Side-chain replacements in a minibinder for a Ruminococcus DUF3781 protein

The starting design was a helical minibinder of 69 residues, modelled against a DUF3781 domain-containing protein from Ruminococcus.

Target sequence, possibly one domain of the protein: MKDNIELLKHIDELHTTDMGELRIARNTGCAPANAVEFCREIITDCDAVITRRGKNFYALCGGIEITVNASSFTIITAHKHRENIDN

Starting design: PLKGLSLEEQIEFAYHRIKSSGLSEIKKYIYYEYIKQALEYGESEKDIRELIREILKKIEKEAEKRAAQ

Predicted complex (target, then binder):
């Protein structure tokens, strides 16, 4: 709960690198120009689960996990989260 | 410089270049994370080699900026 508040307080600071835009787009199917907005929408979703582990926040929503560096608020990656294949 | 190296050797080379670069500690961390997560999520060998090439290009570009004062 505390991690959600801390990340959301800085939601307007979210940014990524040139490489980040391309990698997010490739991994999630969004357009590269929309990479930051795509991630921001996921992070702000009311169902998002945000945790901090080490130097990163991890936001999980809708089968997508987003990694954000906690000191700079740089979006590092976004990946489709592996569904539980083993039942 | 990367020609003929195995994927493991290219990854090790990239880690060394990132560590010894003039990049900020945050950028070094981000580039380490790119490689680590590409491996963790099982990206293809081709994609990881391309990622390494892009990282090394960024390192060279930053070194050029610092040399330009």
């Amino acid at each position: 709960m505390k991690d959600n508040i801390e990340l959301l307080k800085h939601i307007d600071e979210l940014h990524t690198t040139d490489m980040g835009e391309l990698r997010i787009a490739r991994n999630t199917g969004c357009a590269p120009a929309n990479a930051v907005e795509f991630c921001r929408e996921i992070i702000t979703d009311c169902d998002a689960v945000i945790t901090r582990r080490g130097k990163n926040f991890y936001a999980l929503c809708g089968g997508i996990e987003i990694t954000v560096n906690a000191s700079s608020f740089t979006i590092i990656t976004a990946h489709k989260h592996r569904e539980n294949i083993d039942n | 410089p990367l020609k003929g190296l195995s994927l493991e050797e290219q990854i090790e080379f990239a880690y060394h270049r990132i560590k010894s670069s003039g990049l900020s500690e945050i950028k070094k961390y981000i580039y380490y994370e790119y490689i680590k997560q590409a491996l963790e999520y099982g990206e293809s060998e081709k994609d990881i080699r391309e990622l390494i090439r892009e990282i090394l290009k960024k390192i060279e570009k930053e070194a050029e900026k610092r040399a330009a004062q």

The binder's second helix, from I26 to Y41, lay along the target's strands and nearby loops, with I30, E33 and Y34 gathered around target I76. Binder E43, in the following loop, formed a salt bridge with target R23. The third helix faced a helical stretch of the target, pairing binder D47 with R26 and binder K58 with D18, while L51, E54 and I55 covered target R23 and M19.

All structures and outcomes here were computed, and none was tested experimentally. Each mutant was made from, and compared with, the best design so far, called the template.

My read on Q to L at position 37 was probably no real difference in predicted affinity. In the second helix, glutamine had hydrogen-bonded to target T67 and T77, whereas leucine rested against both and against I76. Binder E33 also gained a hydrogen bond to target N56. The new contacts may have offset the lost ones. The template stayed as it was.

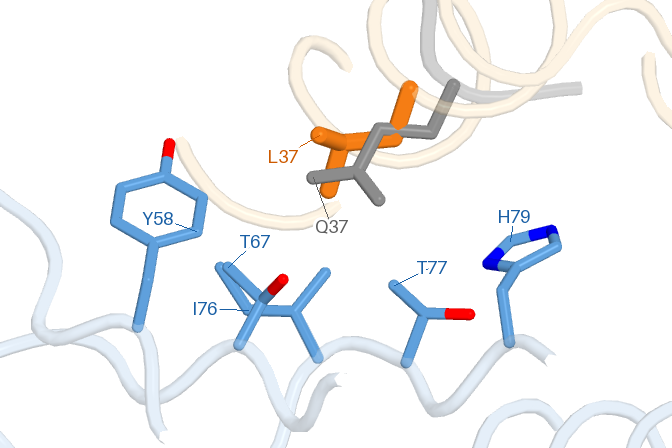
Q to L at position 37, with the old side chain gray, the new one orange, and target Y58, T67, I76, T77 and H79 blue. The close-ups each come from a single predicted structure, whose polar contacts are dashed; a bond that most other predictions lack is treated as absent in the text.

The entry for A to N at position 38 read: predicted to be a greatly impaired binder. This second-helix alanine had only grazed target R23, and the mutant could not be placed reliably on the target. A larger, polar side chain may have fitted poorly here, though the contacts did not show why. Alanine was kept.

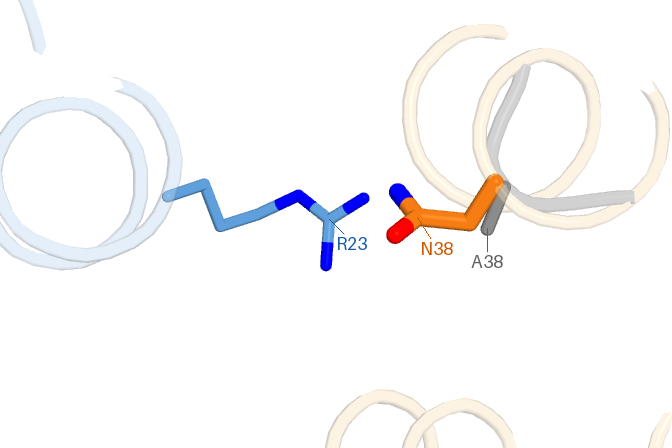
A to N at position 38, laid onto the template's pose, beside target R23.

Modeling suggested that, with E to T at position 33 and D to E at position 47, the binder lost much of its affinity. E33 had leaned on target I76 and D47 had paired with target R26; the mutant's placement was uncertain. Threonine shortens reach and favors helices less, while glutamate keeps aspartate's charge but extends it. Either could have mattered, and neither was kept.

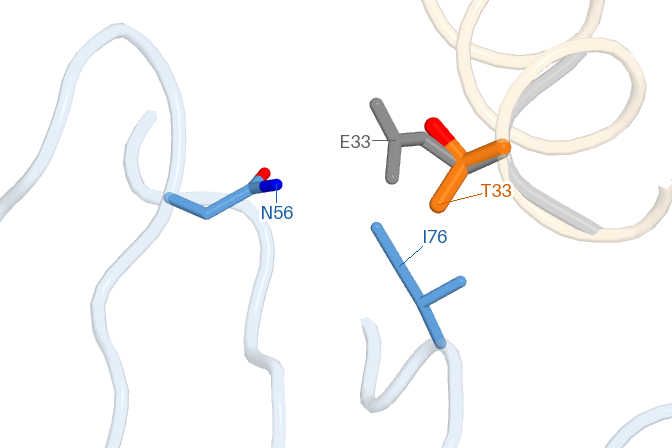
E to T at position 33, laid onto the template's pose, with target N56 and I76.

Note on I to K at position 30 with E to D at position 54: predicted binding fell steeply. I30 had nestled against target T74 and I76, and E54 had lain against target M19. No dependable arrangement emerged for the mutant. Putting a charge into the snug site around I30 seemed the likelier cost, but the replacements were not separated. Both were dropped.

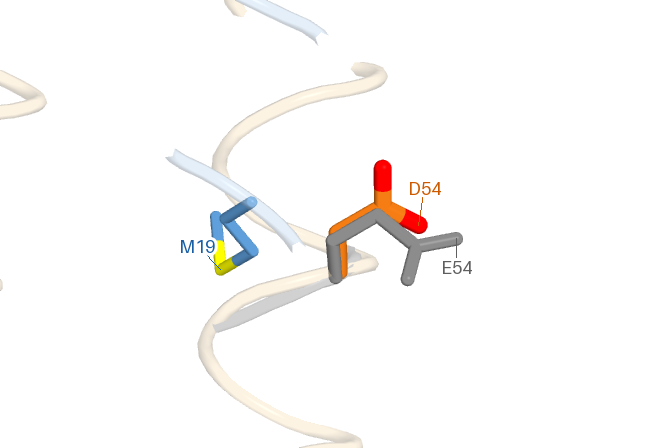
E to D at position 54, laid onto the template's pose, near target M19.

I read Y to D at position 29 as a probable gain in predicted affinity. The second-helix tyrosine had touched target K55 and N56, hydrogen-bonding to the latter. Aspartate gave up N56 but formed a salt bridge with K55, suggesting that this loop lysine was better served by an opposite charge than by a ring. Binder E33 now hydrogen-bonded to target N56 and touched T67, and binder I26 reached target S71. This mutant became the template.

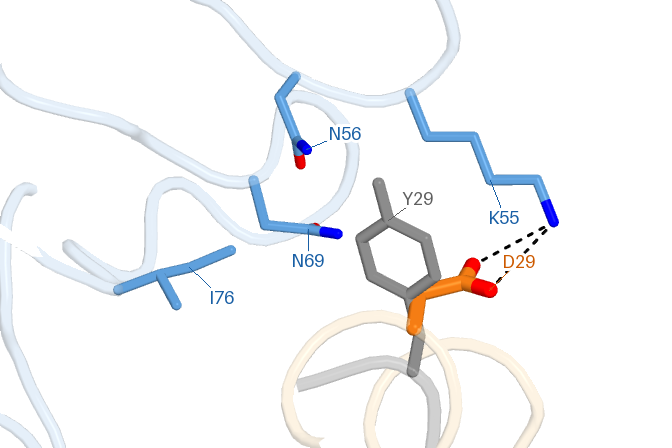
Y to D at position 29, with target K55, N56, N69 and I76.

For E to S at position 12, Y to A at position 34 and Q to M at position 37, the computed verdict was an improved binder. Position 12, in the first helix, had no lasting target contact either way. Y34 had hydrogen-bonded to target T17 and the G20 backbone and pressed against M19, R23, I76 and T77; alanine merely brushed I76. Methionine traded glutamine's hydrogen bonds with target T67, T77 and H79 for packing against Y58 and T77.

Binder I30, Y31 and E33 also gained contact with target N69, M19 and N56, respectively. The helix may have settled differently without the tyrosine, but no single replacement could be credited. All three entered the template.

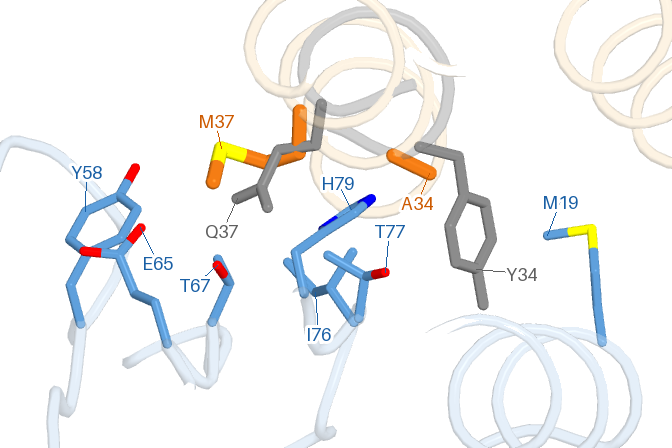
Q to M at position 37 and Y to A at position 34, with target M19, Y58, T67, I76, T77 and H79.

In the model, Y to R at position 31 with E to D at position 33 cost the binder much of its affinity. Arginine still lay against target M19, as tyrosine had. Aspartate kept the hydrogen bond to target N56 and the contact with I76, but lost Y58 and T67, plausibly because it is a carbon shorter. A new salt bridge from binder E50 to target R26 evidently did not compensate. The template was unchanged.

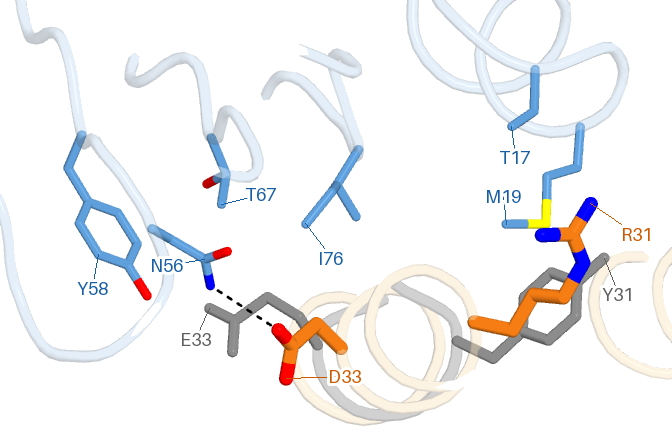
E to D at position 33 and Y to R at position 31, with target M19, N56, Y58, T67 and I76.

On E to Q at position 43 with D to F at position 47, the note was that expected binding dropped sharply. E43 had formed salt bridges with target R23 and R26 and a hydrogen bond with H79, while D47 had also paired with R26. The mutant's position was unresolved. Removing both negative charges probably left these arginines poorly matched, and the acids were retained.

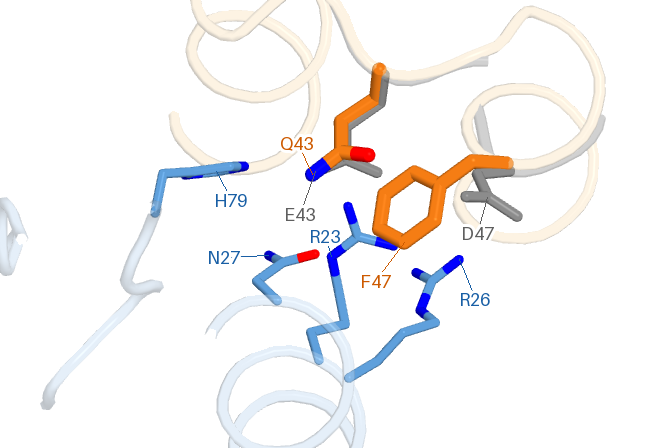
E to Q at position 43 and D to F at position 47, laid onto the template's pose, with target R23, R26, N27 and H79.

My read on I to L at position 30 was probably a large loss in predicted affinity. Isoleucine had fitted among target N69, T74 and I76, and with leucine the model could not settle on a placement. The two are equally large and similarly hydrophobic but branch at different carbons, so this site appeared to depend on shape. Isoleucine stayed.

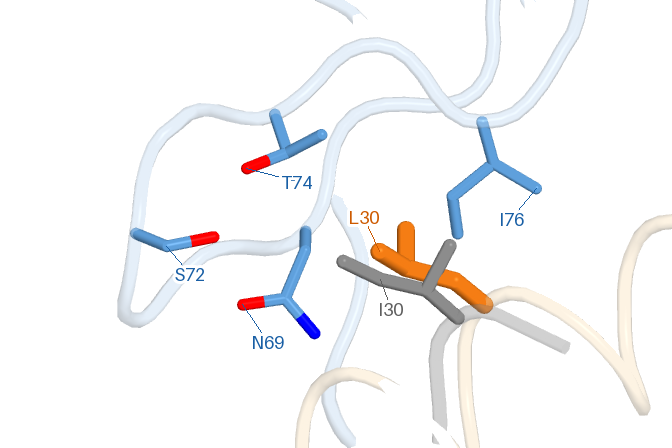
I to L at position 30, with target N69, S72, T74 and I76.

The entry for A to W at position 34 with Y to L at position 41 recorded a predicted severe impairment. A34 had scarcely reached target I76. Y41, late in the second helix, had hydrogen-bonded to target E65 and H81 and lain along H79, K80 and H81. The modelled complex was unreliable. Leucine lacks both ring and hydroxyl, and tryptophan may have fitted badly, although the starting design had accommodated tyrosine there. Neither was adopted.

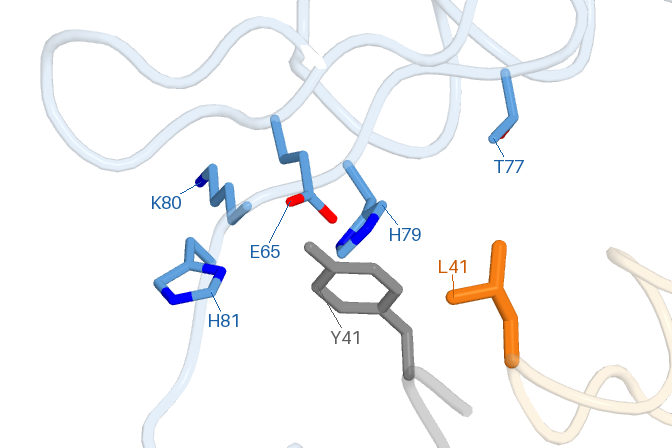
Y to L at position 41, with target E65, T77, H79, K80 and H81.

Modeling indicated that Y to K at position 41 with L to A at position 51 greatly weakened binding. Besides Y41's contacts, the template had third-helix L51 covering target M19 and R23. The mutant had no trustworthy placement. Lysine could in principle pair with target E65 but offers no flat ring to the histidines, and alanine removes most of leucine's nonpolar surface. Both were set aside.

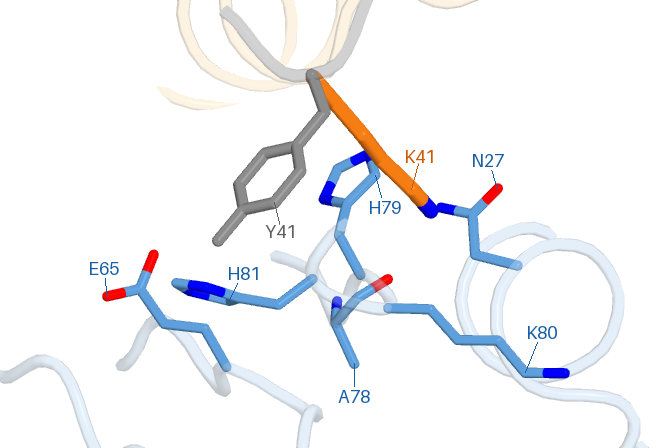
Y to K at position 41, laid onto the template's pose, with target N27, E65, H79, K80 and H81.

Note on I to T at position 26 with E to M at position 43: computed binding went far down. I26 had rested on the target's S71 and S72 loop, and E43 had engaged target R23, R26 and H79. How the mutant sat was unclear. Methionine cannot form salt bridges, which again suggested a need for charge at 43, though the smaller, polar threonine may have contributed. The template stood.

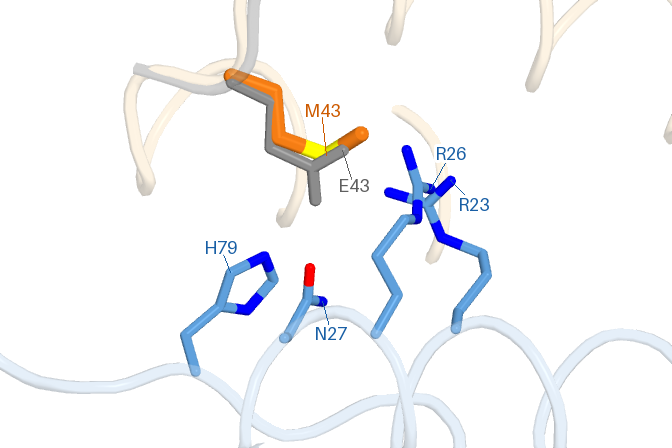
E to M at position 43, laid onto the template's pose, with target R23, R26, N27 and H79.

I took E to K at position 40 with E to G at position 54 as a probable gain in modelled affinity. E40, in the second helix, had no persistent partner, whereas lysine formed a salt bridge with target E65. Position 54 only skimmed target M19 before and after. Binder E50 gained a salt bridge with target R26, and binder I55 lost contact with M19. The charge reversal near E65 was a plausible cause, but was not tested alone. This mutant became the template.

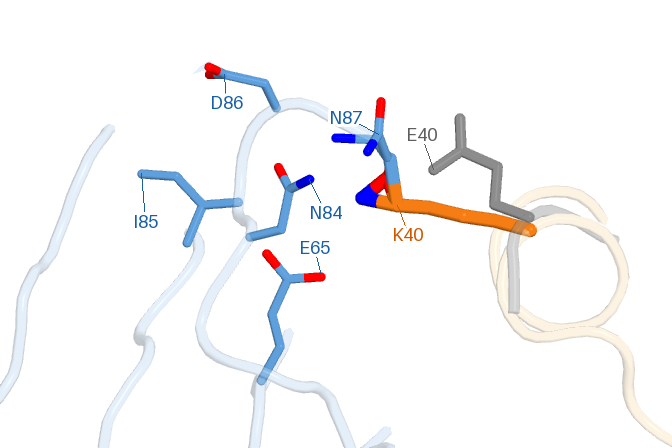
E to K at position 40, with target E65, N84, I85, D86 and N87.

For H to E at position 16 with K to R at position 27, the verdict was a predicted impairment. First-helix position 16 made no sustained target contact in either form, and second-helix position 27 went from none to a faint touch on target T17. Binder E43 lost a hydrogen bond to target N27, but the contacts gave no clear explanation. Neither replacement was kept.

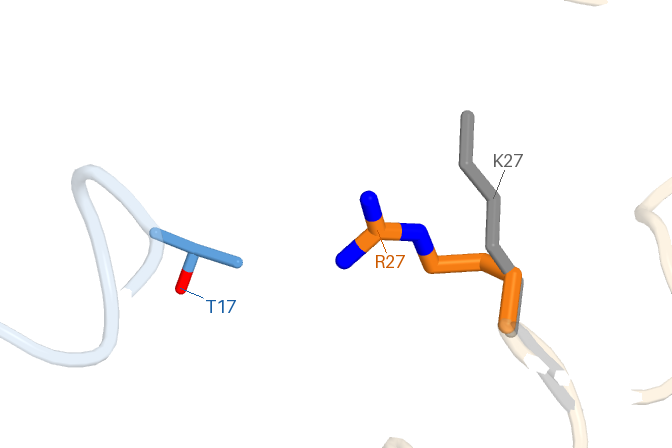
K to R at position 27, near target T17.

Modeling suggested a large loss of affinity upon Y to M at position 31, E to T at position 33 and Y to N at position 41. The original residues had met the target at M19, at the strands around N56 and Y58, and at E65 and H79 to H81, respectively. The mutant could not be positioned with confidence. Losing two rings and a long acid may have loosened the second helix along its length. None was carried forward.

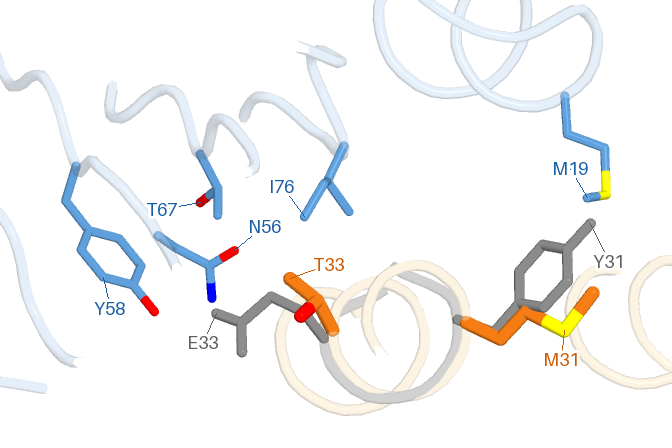
E to T at position 33 and Y to M at position 31, laid onto the template's pose, with target M19, N56, Y58, T67 and I76.

On I to E at position 26 with E to D at position 33, I noted that predicted binding went down heavily. Position 26 exchanged contact with target S71 for a hydrogen bond and packing with S72. Aspartate again held target N56 and I76 while losing Y58 and T67. That repetition pointed to side-chain length at 33, although this replacement was never made alone. The template remained.

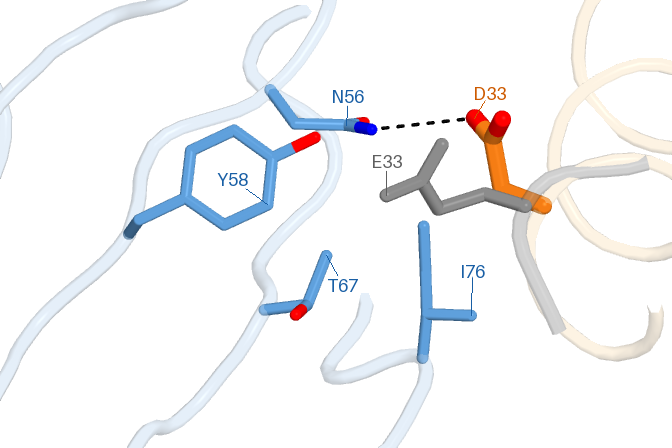
E to D at position 33, with target N56, Y58, T67 and I76.

My read on I to F at position 30 with A to V at position 34 was probably a steep loss in computed affinity. The original side chains, a helical turn apart, had both faced target I76, and the mutant's placement was doubtful. Phenylalanine may have mismatched the site that suited isoleucine, and valine favors helices less than alanine. Both were discarded.

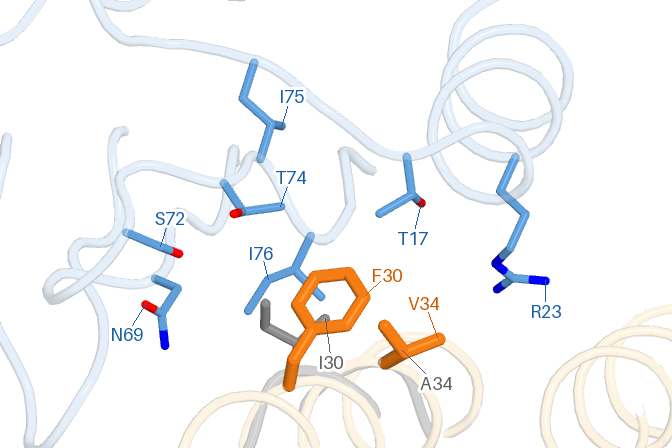
I to F at position 30 and A to V at position 34, laid onto the template's pose, with target R23, N69, T74 and I76.

The entry for M to N at position 37, K to A at position 40 and E to V at position 43 read: predicted to be a much poorer binder. M37 had lain against target Y58 and T77, K40 had paired with target E65, and E43 had bound target R23, N27 and H79. No convincing complex resulted. The replacements removed a long nonpolar side chain and both charges together, so their effects could not be apportioned. None was kept.

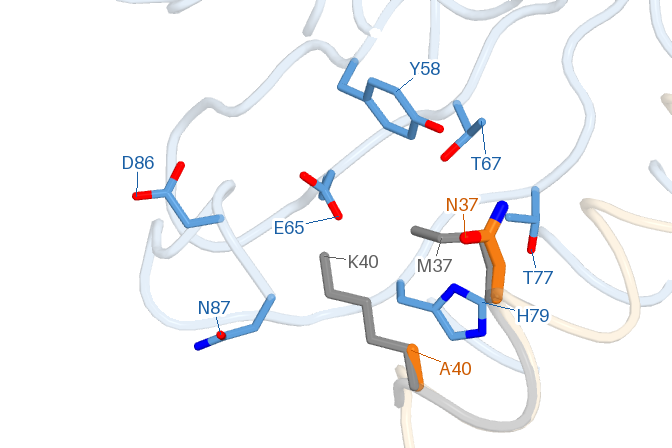
M to N at position 37 and K to A at position 40, laid onto the template's pose, with target Y58, E65, T67, T77 and H79.

The best design overall carried S12, D29, A34, M37, K40 and G54. It was predicted to bind far better than the starting design, with a confidently modelled interface.

Final design: PLKGLSLEEQISFAYHRIKSSGLSEIKKDIYYEAIKMALKYGESEKDIRELIRGILKKIEKEAEKRAAQ

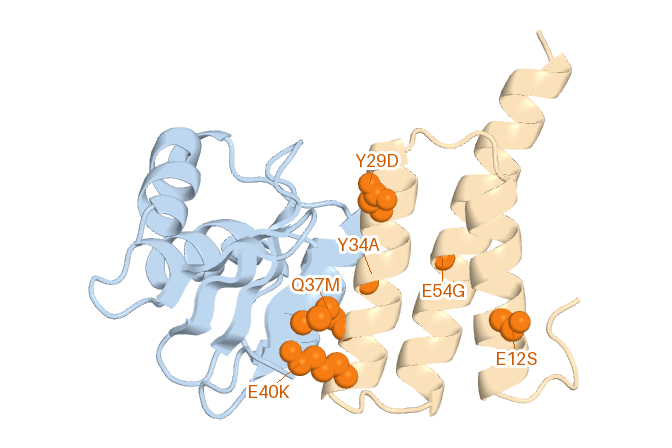
The final complex, with the target pale blue, the binder pale orange, and side chains that differ from the start as orange spheres.

Against this target, the predictions favored a closely fitted second helix flanked by complementary charges. At its center, they favored isoleucine at binder position 30 against target N69, T74 and I76, and glutamate at 33, long enough to reach target N56 and Y58. Methionine at 37 met target Y58 and T77, with a small alanine at 34 nearby. Tyrosine at 41 supplied a hydroxyl for target E65 and a ring for H79 to H81. Binder I26, Y31 and L51 added packing against target S71, M19 and R23, respectively.

Around these, the predictions favored an acid at binder 29 for target K55, lysine at 40 for target E65, and acids at 43, 47 and 50 for target R23 and R26, while binder K58 paired with target D18. The clearest things to avoid were leucine at 30 and asparagine at 38, each damaging on its own in the model. Shortening E33, neutralizing E43 and replacing Y41 were also disfavored, though that evidence came only from mutants with several replacements.